The binder, a nanobody, covered a mostly helical surface of a Peptidase M15A C-terminal domain-containing protein from a marine sediment metagenome, where nonpolar side chains lay among charged ones. All structures and binding effects described here were computed, not measured.

Target sequence: MTYLEFCLAIRELQMSARFSVTSWWRSPERNKKVGGVGNSWHLCGRGLDVIPDTDEDRAEILRLAPILDLEVINEGDHLHLEPKK

Starting nanobody: QVQLVESGGGVVQPGRSLRLSCAASGSIDSIYRMGWYRQAPGKQRELVASIFVVNGRTNYADSVKGRFTISRDNSKNTMYLQMNSLKPEDTAVYYCYALKVDDDGFSFSDIPVYWGQGTQVTVSS

Structure prediction before any mutation:
Amino acid sequence: MTYLEFCLAIRELQMSARFSVTSWWRSPERNKKVGGVGNSWHLCGRGLDVIPDTDEDRAEILRLAPILDLEVINEGDHLHLEPKK
Amino acid sequence: QVQLVESGGGVVQPGRSLRLSCAASGSIDSIYRMGWYRQAPGKQRELVASIFVVNGRTNYADSVKGRFTISRDNSKNTMYLQMNSLKPEDTAVYYCYALKVDDDGFSFSDIPVYWGQGTQVTVSS
């Protein structure tokens, strides 16, 4: 999944669910500071951390993201989105 | 400006087929993604199918996978949805949409969405 394809998938997700972005692009220095892995998708703009507006929005993100070829990971206080492997 | 015009909706019996068309006009050179949403009365809008313009890669909702096929005619700037084995549950207004991207450095929040006005599909005996 290219950067353009990732952005288009996230835009389509926004057409069905409401969420706030809490993290996207990180510098290498910021990524180390927040405990990110060395090969984080955030380092190339294809990693996105979001907080759904409602429980219904959360459920829709979990359902729709895999259909759009996105991996969704529950990190407790937010959801992490990245390309499927 | 992008204009999208849907056609091909109608009333059909269960098990029959329909083909929807979505013709794009206007500033279409930077359209990179097109697709179909549908909305049944009293239900939320749902993704049906979508296609990447450049490489033709497709995504389908689970409820239509294996029955519906999205395609695009490169020469006519027209997207199609072939709907086979139609069920009463497929009854909805079908909307085509397009995502336009004007440069390589964009954010996903800057991507405008263009919608058609919708075409009714009714599947009943």

Numbering runs sequentially along each chain and follows no antibody scheme. At the outset, the binder's CDR1 loop lay against target L4, L8 and E12, CDR2 reached target E5 and D69, and CDR3 spread from target Y3 to W24. Each design was made from, and compared with, the best sequence so far, called the parent sequence.

## Design 1: Y97->E

Binder Y97, in CDR3, hydrogen-bonded to target E12 and rested against E12 and M15. The predicted result of Y97->E was poorer binding. The glutamate lost these contacts and placed a negative charge near target E12, probably causing repulsion. Binder Y37 also lost its hydrogen bond to target S16, and the parent sequence was retained.

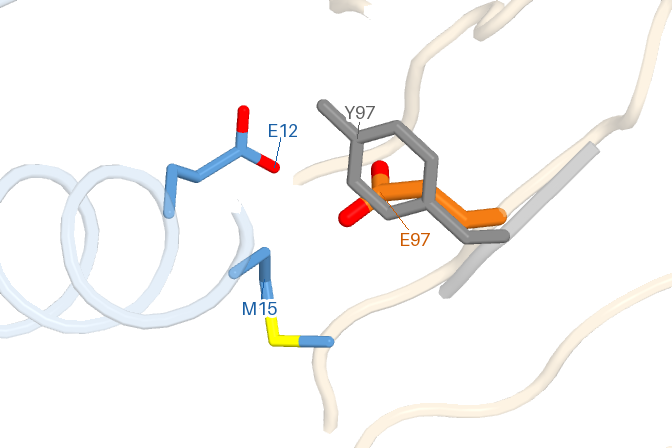
Y97->E beside target E12 and M15, with the old side chain gray, the new one orange and target residues blue. Throughout, dashed lines are the polar contacts of just the one model drawn; some don't hold up in repeat predictions, and the text doesn't count them.

## Design 2: R33->L and F52->Y

Binder R33 (CDR1) contacted target L8 and formed a salt bridge with E12, while binder F52 (CDR2) lay against target E5 and L8. With R33->L and F52->Y, the binder was predicted to grip the target better.

Leucine still touched both residues without the salt bridge, and tyrosine added a hydrogen bond to the target E5 backbone. Binder N59 exchanged its hydrogen bonds to target I67 and D69 for contact with L68. The added hydroxyl or a nonpolar neighbor for target L8 may have helped. Both substitutions were carried forward.

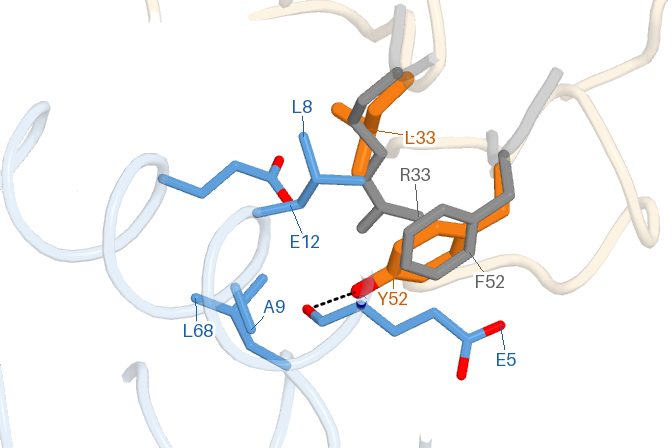
R33->L and F52->Y with target E5, L8, A9, E12 and L68.

## Design 3: N59->T

Binder N59, in CDR2, rested on target I67 and L68. N59->T was predicted to weaken binding. Threonine touched only I67, suggesting that its shorter, branched side chain could not span the patch. The parent sequence was kept.

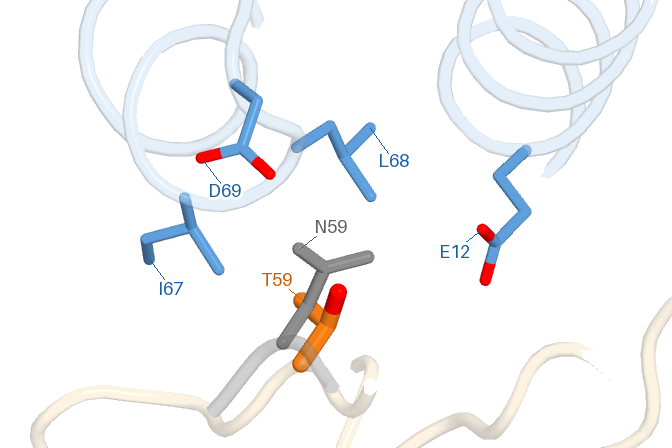
N59->T with target E12, I67, L68 and D69.

## Design 4: V101->E and I111->Y

In CDR3, binder V101 touched target L4, and binder I111 contacted target C7, L8 and R11, with a backbone hydrogen bond to R11. The modelled affinity of the V101->E, I111->Y variant decreased.

Glutamate made no stable contact. Tyrosine kept the backbone bond but lay against target L4 and L8, and binder F106 lost its packing against target Y3. Either charge or extra bulk may have suited this largely nonpolar patch poorly. Neither substitution was retained.

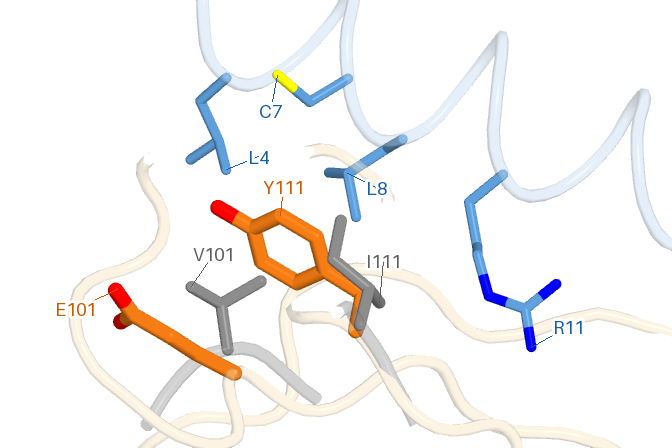
V101->E and I111->Y with target L4, C7, L8 and R11.

## Design 5: Y32->K

Binder Y32, in CDR1, lay against target L4 and L8. For Y32->K, the prediction was better binding, and the substitution joined the parent sequence. Lysine touched the same leucines, presumably through its hydrocarbon stem, while binder I111 lost contact with target L8. These contacts did not explain the gain.

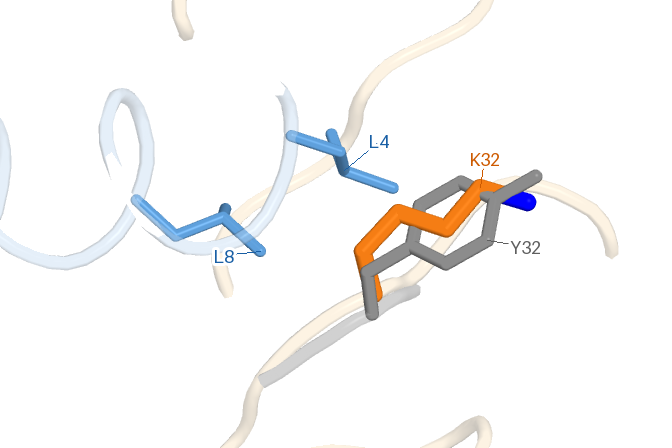
Y32->K with target L4 and L8.

## Design 6: S50->D

Binder S50, in CDR2, hydrogen-bonded to target E12. Following S50->D, the complex showed severely impaired predicted binding. Aspartate replaced that bond with a like charge near E12, and repulsion probably unsettled the wider interface: binder L33, N59 and S107 lost contact with target E12, L68 and W24, respectively. The substitution was discarded.

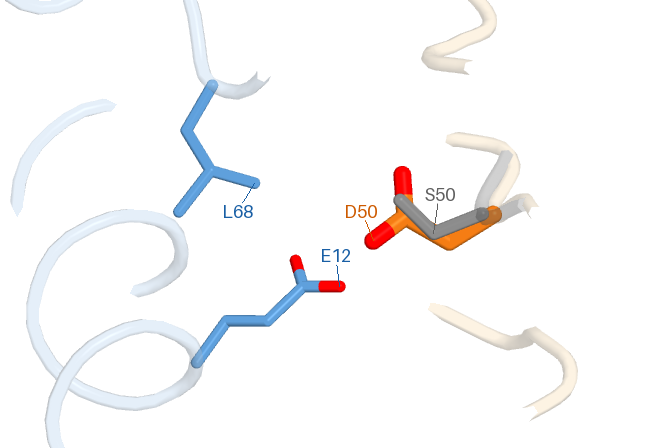
S50->D with target E12 and L68.

## Design 7: F106->L and F108->Y

In CDR3, binder F106 made a backbone hydrogen bond to target Y3, and binder F108 nestled among target C7, I10, Q14, V21, W24 and L48. Together, F106->L and F108->Y left predicted binding essentially unaffected.

Both positions kept their contacts, and binder I111 regained target L8. The backbone bond apparently did not require an aromatic side chain, and the pocket seemed to accept either ring. The parent sequence stayed unchanged.

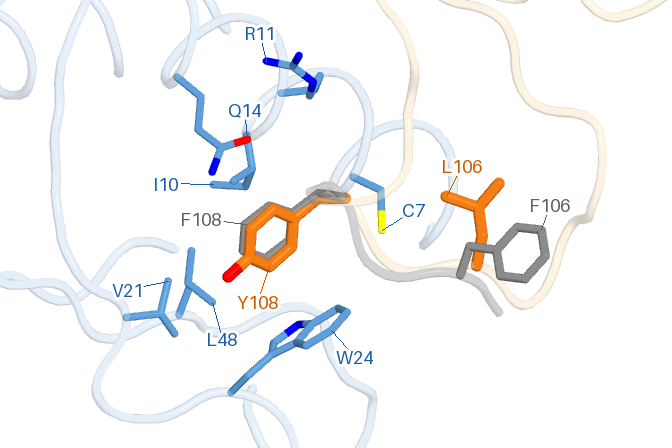
F106->L and F108->Y with target C7, I10, Q14, V21, W24 and L48.

## Design 8: Y52->W and Y97->G

Binder Y52 contacted target E5 and L8 and bonded to the E5 backbone, while binder Y97 bonded to target E12 and touched M15. With Y52->W and Y97->G, the binder was expected to grip the target far less well.

The variant could not be placed reliably, leaving its contacts unknown. Tryptophan may have crowded its site, or glycine may have left a cavity. Neither substitution was kept.

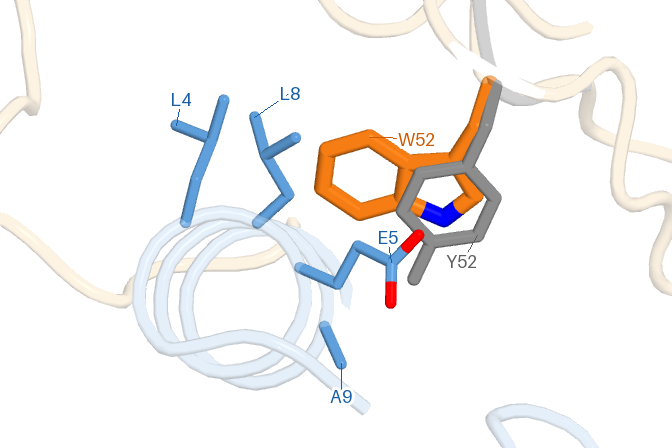
Y52->W, with the variant laid onto the earlier design's pose, beside target L4, E5, L8 and A9.

## Design 9: N59->Y and L99->V

Binder N59 touched target I67 and L68, and binder L99, in CDR3, touched target L8 and R11. The combination of N59->Y and L99->V was predicted to weaken binding greatly.

Tyrosine added packing and a hydrogen bond with target D69. The shorter valine no longer reached target R11, although binder V113 gained that contact. Lost reach at position 99 or excess bulk at 59 could have been responsible. The parent sequence was retained.

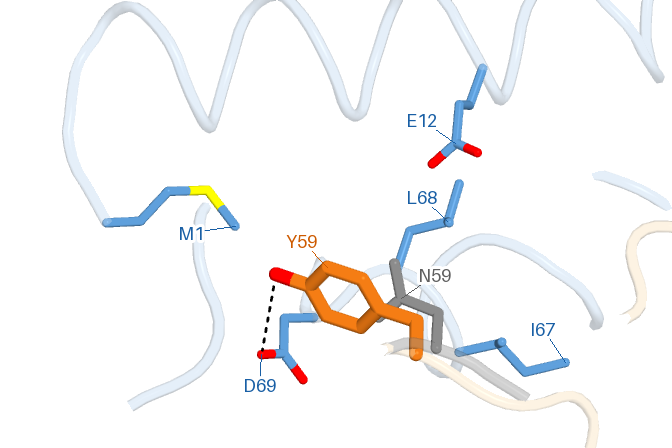
N59->Y with target M1, E12, I67, L68 and D69.

## Design 10: S50->R and N55->S

In CDR2, binder S50 and N55 hydrogen-bonded to target E12 and E5, respectively. The computed affinity of the S50->R, N55->S variant increased, and it became the parent sequence.

Arginine formed a salt bridge with target E12 and lay against E12 and L68, while serine preserved the bond to E5. Binder N59 left target L68 and recovered its hydrogen bonds to the I67 backbone and D69, and binder I111 regained target L8. Charge pairing was a plausible cause, although neither substitution was tested alone.

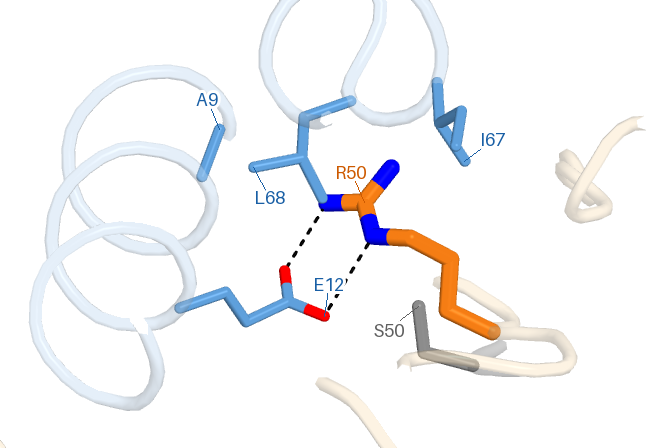
S50->R with target A9, E12, I67 and L68.

## Design 11: R50->V and Y52->E

Binder R50 paired with target E12 and touched L68, while binder Y52 engaged target E5 and L8. For R50->V with Y52->E, the prediction was far worse binding.

No dependable binding geometry emerged. Valine could not form the salt bridge, and glutamate would have replaced a ring with negative charge near target E5, so either might have contributed. Both were discarded.

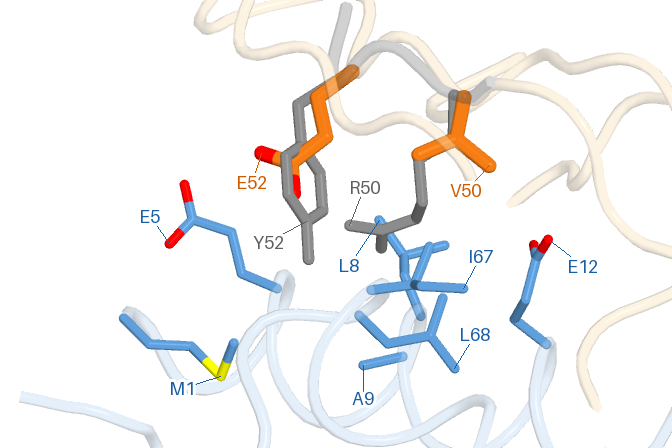
R50->V and Y52->E with target residues including E5, L8, E12 and L68.

## Design 12: N59->Y and F106->I

Binder N59 touched target I67 and hydrogen-bonded to its backbone and to D69. Binder F106, besides its backbone bond, now rested on target Y3, L4 and C7. Following N59->Y and F106->I, the modelled complex showed impaired binding.

Tyrosine contacted target I67 and D69 but hydrogen-bonded only to D69, and isoleucine kept only the backbone bond to target Y3. These losses apparently outweighed new contacts from binder L47 and R50 to target I67. The parent sequence was kept.

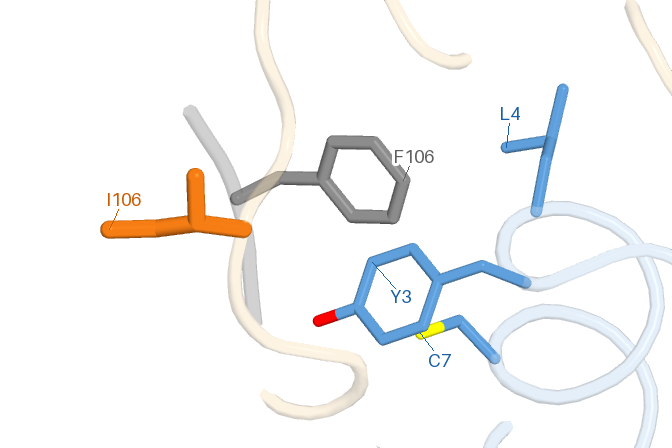
F106->I with target Y3, L4 and C7.

## Design 13: Y52->F and S109->D

Binder Y52 lay on target E5 and L8 and bonded to the E5 backbone, while binder S109, in CDR3, only grazed target R11 and Q14. Overall, Y52->F with S109->D left predicted binding about the same.

Phenylalanine kept the packing without the hydrogen bond, aspartate bonded to target Q14, and binder R50 gained a bond to the target L68 backbone. Either the tyrosine hydroxyl mattered little or the new bonds offset its loss. Neither substitution was adopted.

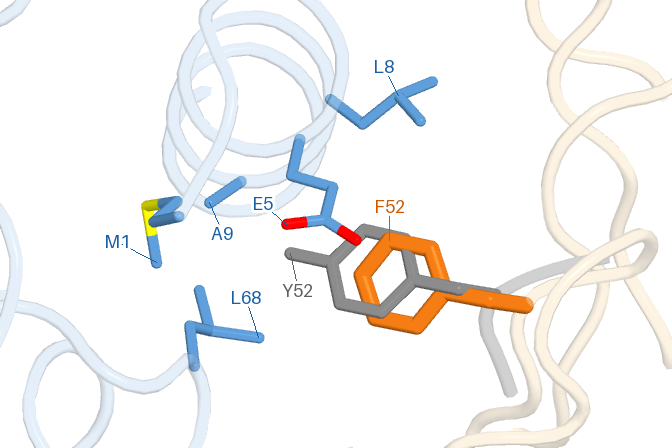
Y52->F with target M1, E5, L8, A9 and L68.

## Design 14: R57->N

Binder R57, in CDR2, formed salt bridges with target E5 and D69. With R57->N, the binder was predicted to grip the target about as well as before. Asparagine made no persistent contact, suggesting that the bridges had contributed little, as can happen when water competes for charged groups. The parent sequence kept R57.

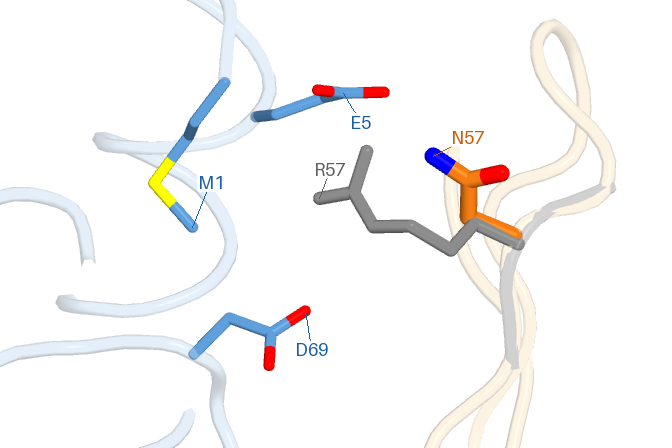
R57->N with target M1, E5 and D69.

## Design 15: L33->K and Y97->F

Binder L33 contacted target L8 and E12, while binder Y97 bonded to target E12 and rested on E12 and M15. Together, L33->K and Y97->F were predicted to weaken binding sharply.

The binder's placement was too uncertain to assign contacts. Removing the hydroxyl that bonded to target E12, or introducing charge beside target L8, may have been costly. Both substitutions were dropped.

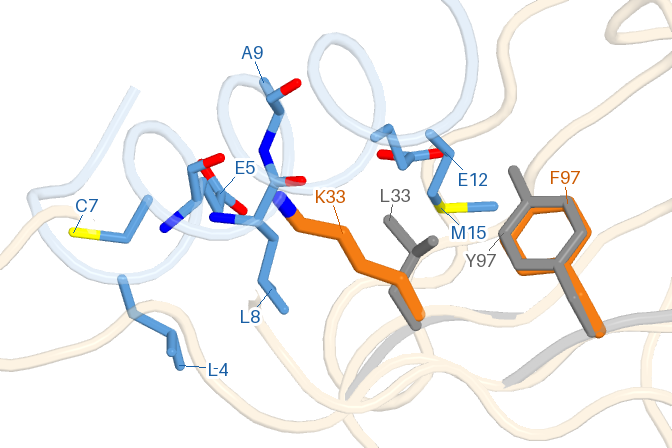
L33->K and Y97->F with target residues including L8, E12 and M15.

## Design 16: N59->K and F106->V

Binder N59 hydrogen-bonded to the target I67 backbone and D69, and binder F106 lay across target Y3, L4 and C7. The expected affinity of the N59->K, F106->V variant decreased.

Lysine formed a salt bridge with target D69 but lost the bond to I67, and valine kept only the backbone bond to target Y3. Binder Y52 also lost its bond to target E5. The new charge pair apparently did not compensate, and the parent sequence was retained.

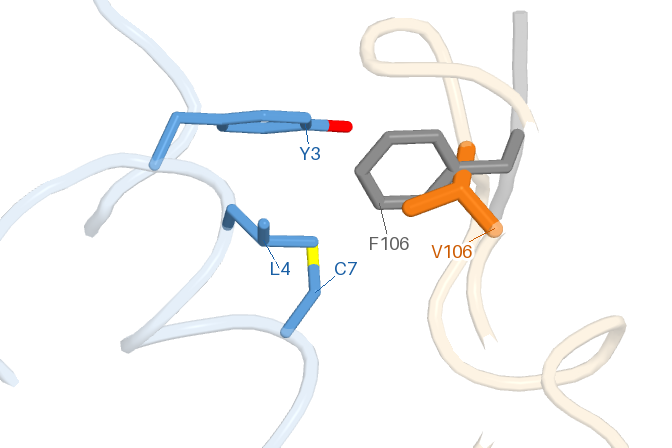
F106->V with target Y3, L4 and C7.

## Final design and target preferences

Design 10 was the best overall, with predicted binding far better than that of the starting nanobody. It carried Y32->K, R33->L, S50->R, F52->Y and N55->S.

Final sequence: QVQLVESGGGVVQPGRSLRLSCAASGSIDSIKLMGWYRQAPGKQRELVARIYVVSGRTNYADSVKGRFTISRDNSKNTMYLQMNSLKPEDTAVYYCYALKVDDDGFSFSDIPVYWGQGTQVTVSS

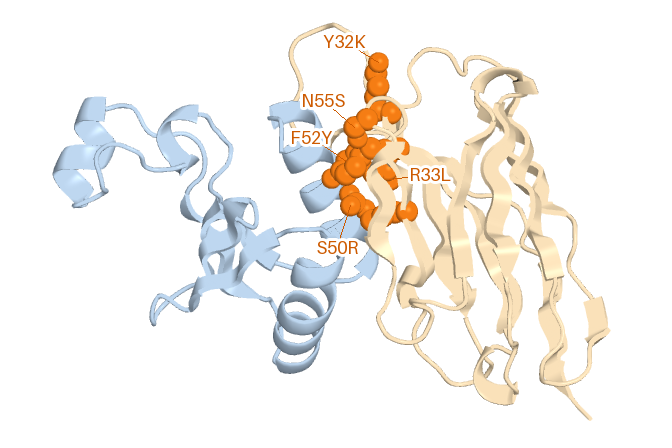
The final complex, with the target pale blue, the binder pale orange and side chains that differ from the start as orange spheres.

The predictions favored complementary partners for target E12: arginine at binder position 50 for charge pairing, and tyrosine at 97 for hydrogen bonding and packing. Around target L4 and L8, they favored binder K32, L33 and a tyrosine or phenylalanine at 52. Beside target I67 and D69, every design that replaced binder N59 fared worse, although only threonine was tested alone.

The rest of the modelled interface was largely nonpolar. Binder L99, V101, F106 and I111 covered the target helix from Y3 to R11, binder Y37, V113 and W115 met target M15, and binder position 108 filled a pocket with either phenylalanine or tyrosine. The salt bridges of binder R57 appeared dispensable.

The predictions most clearly disfavored acidic side chains at binder positions 50 and 97, next to target E12. Less certainly, because the substitutions came in pairs, they also disfavored tryptophan or glutamate at 52, removal of the hydroxyl or ring at 97, a shorter side chain at 99, negative charge at 101 and extra bulk at 111.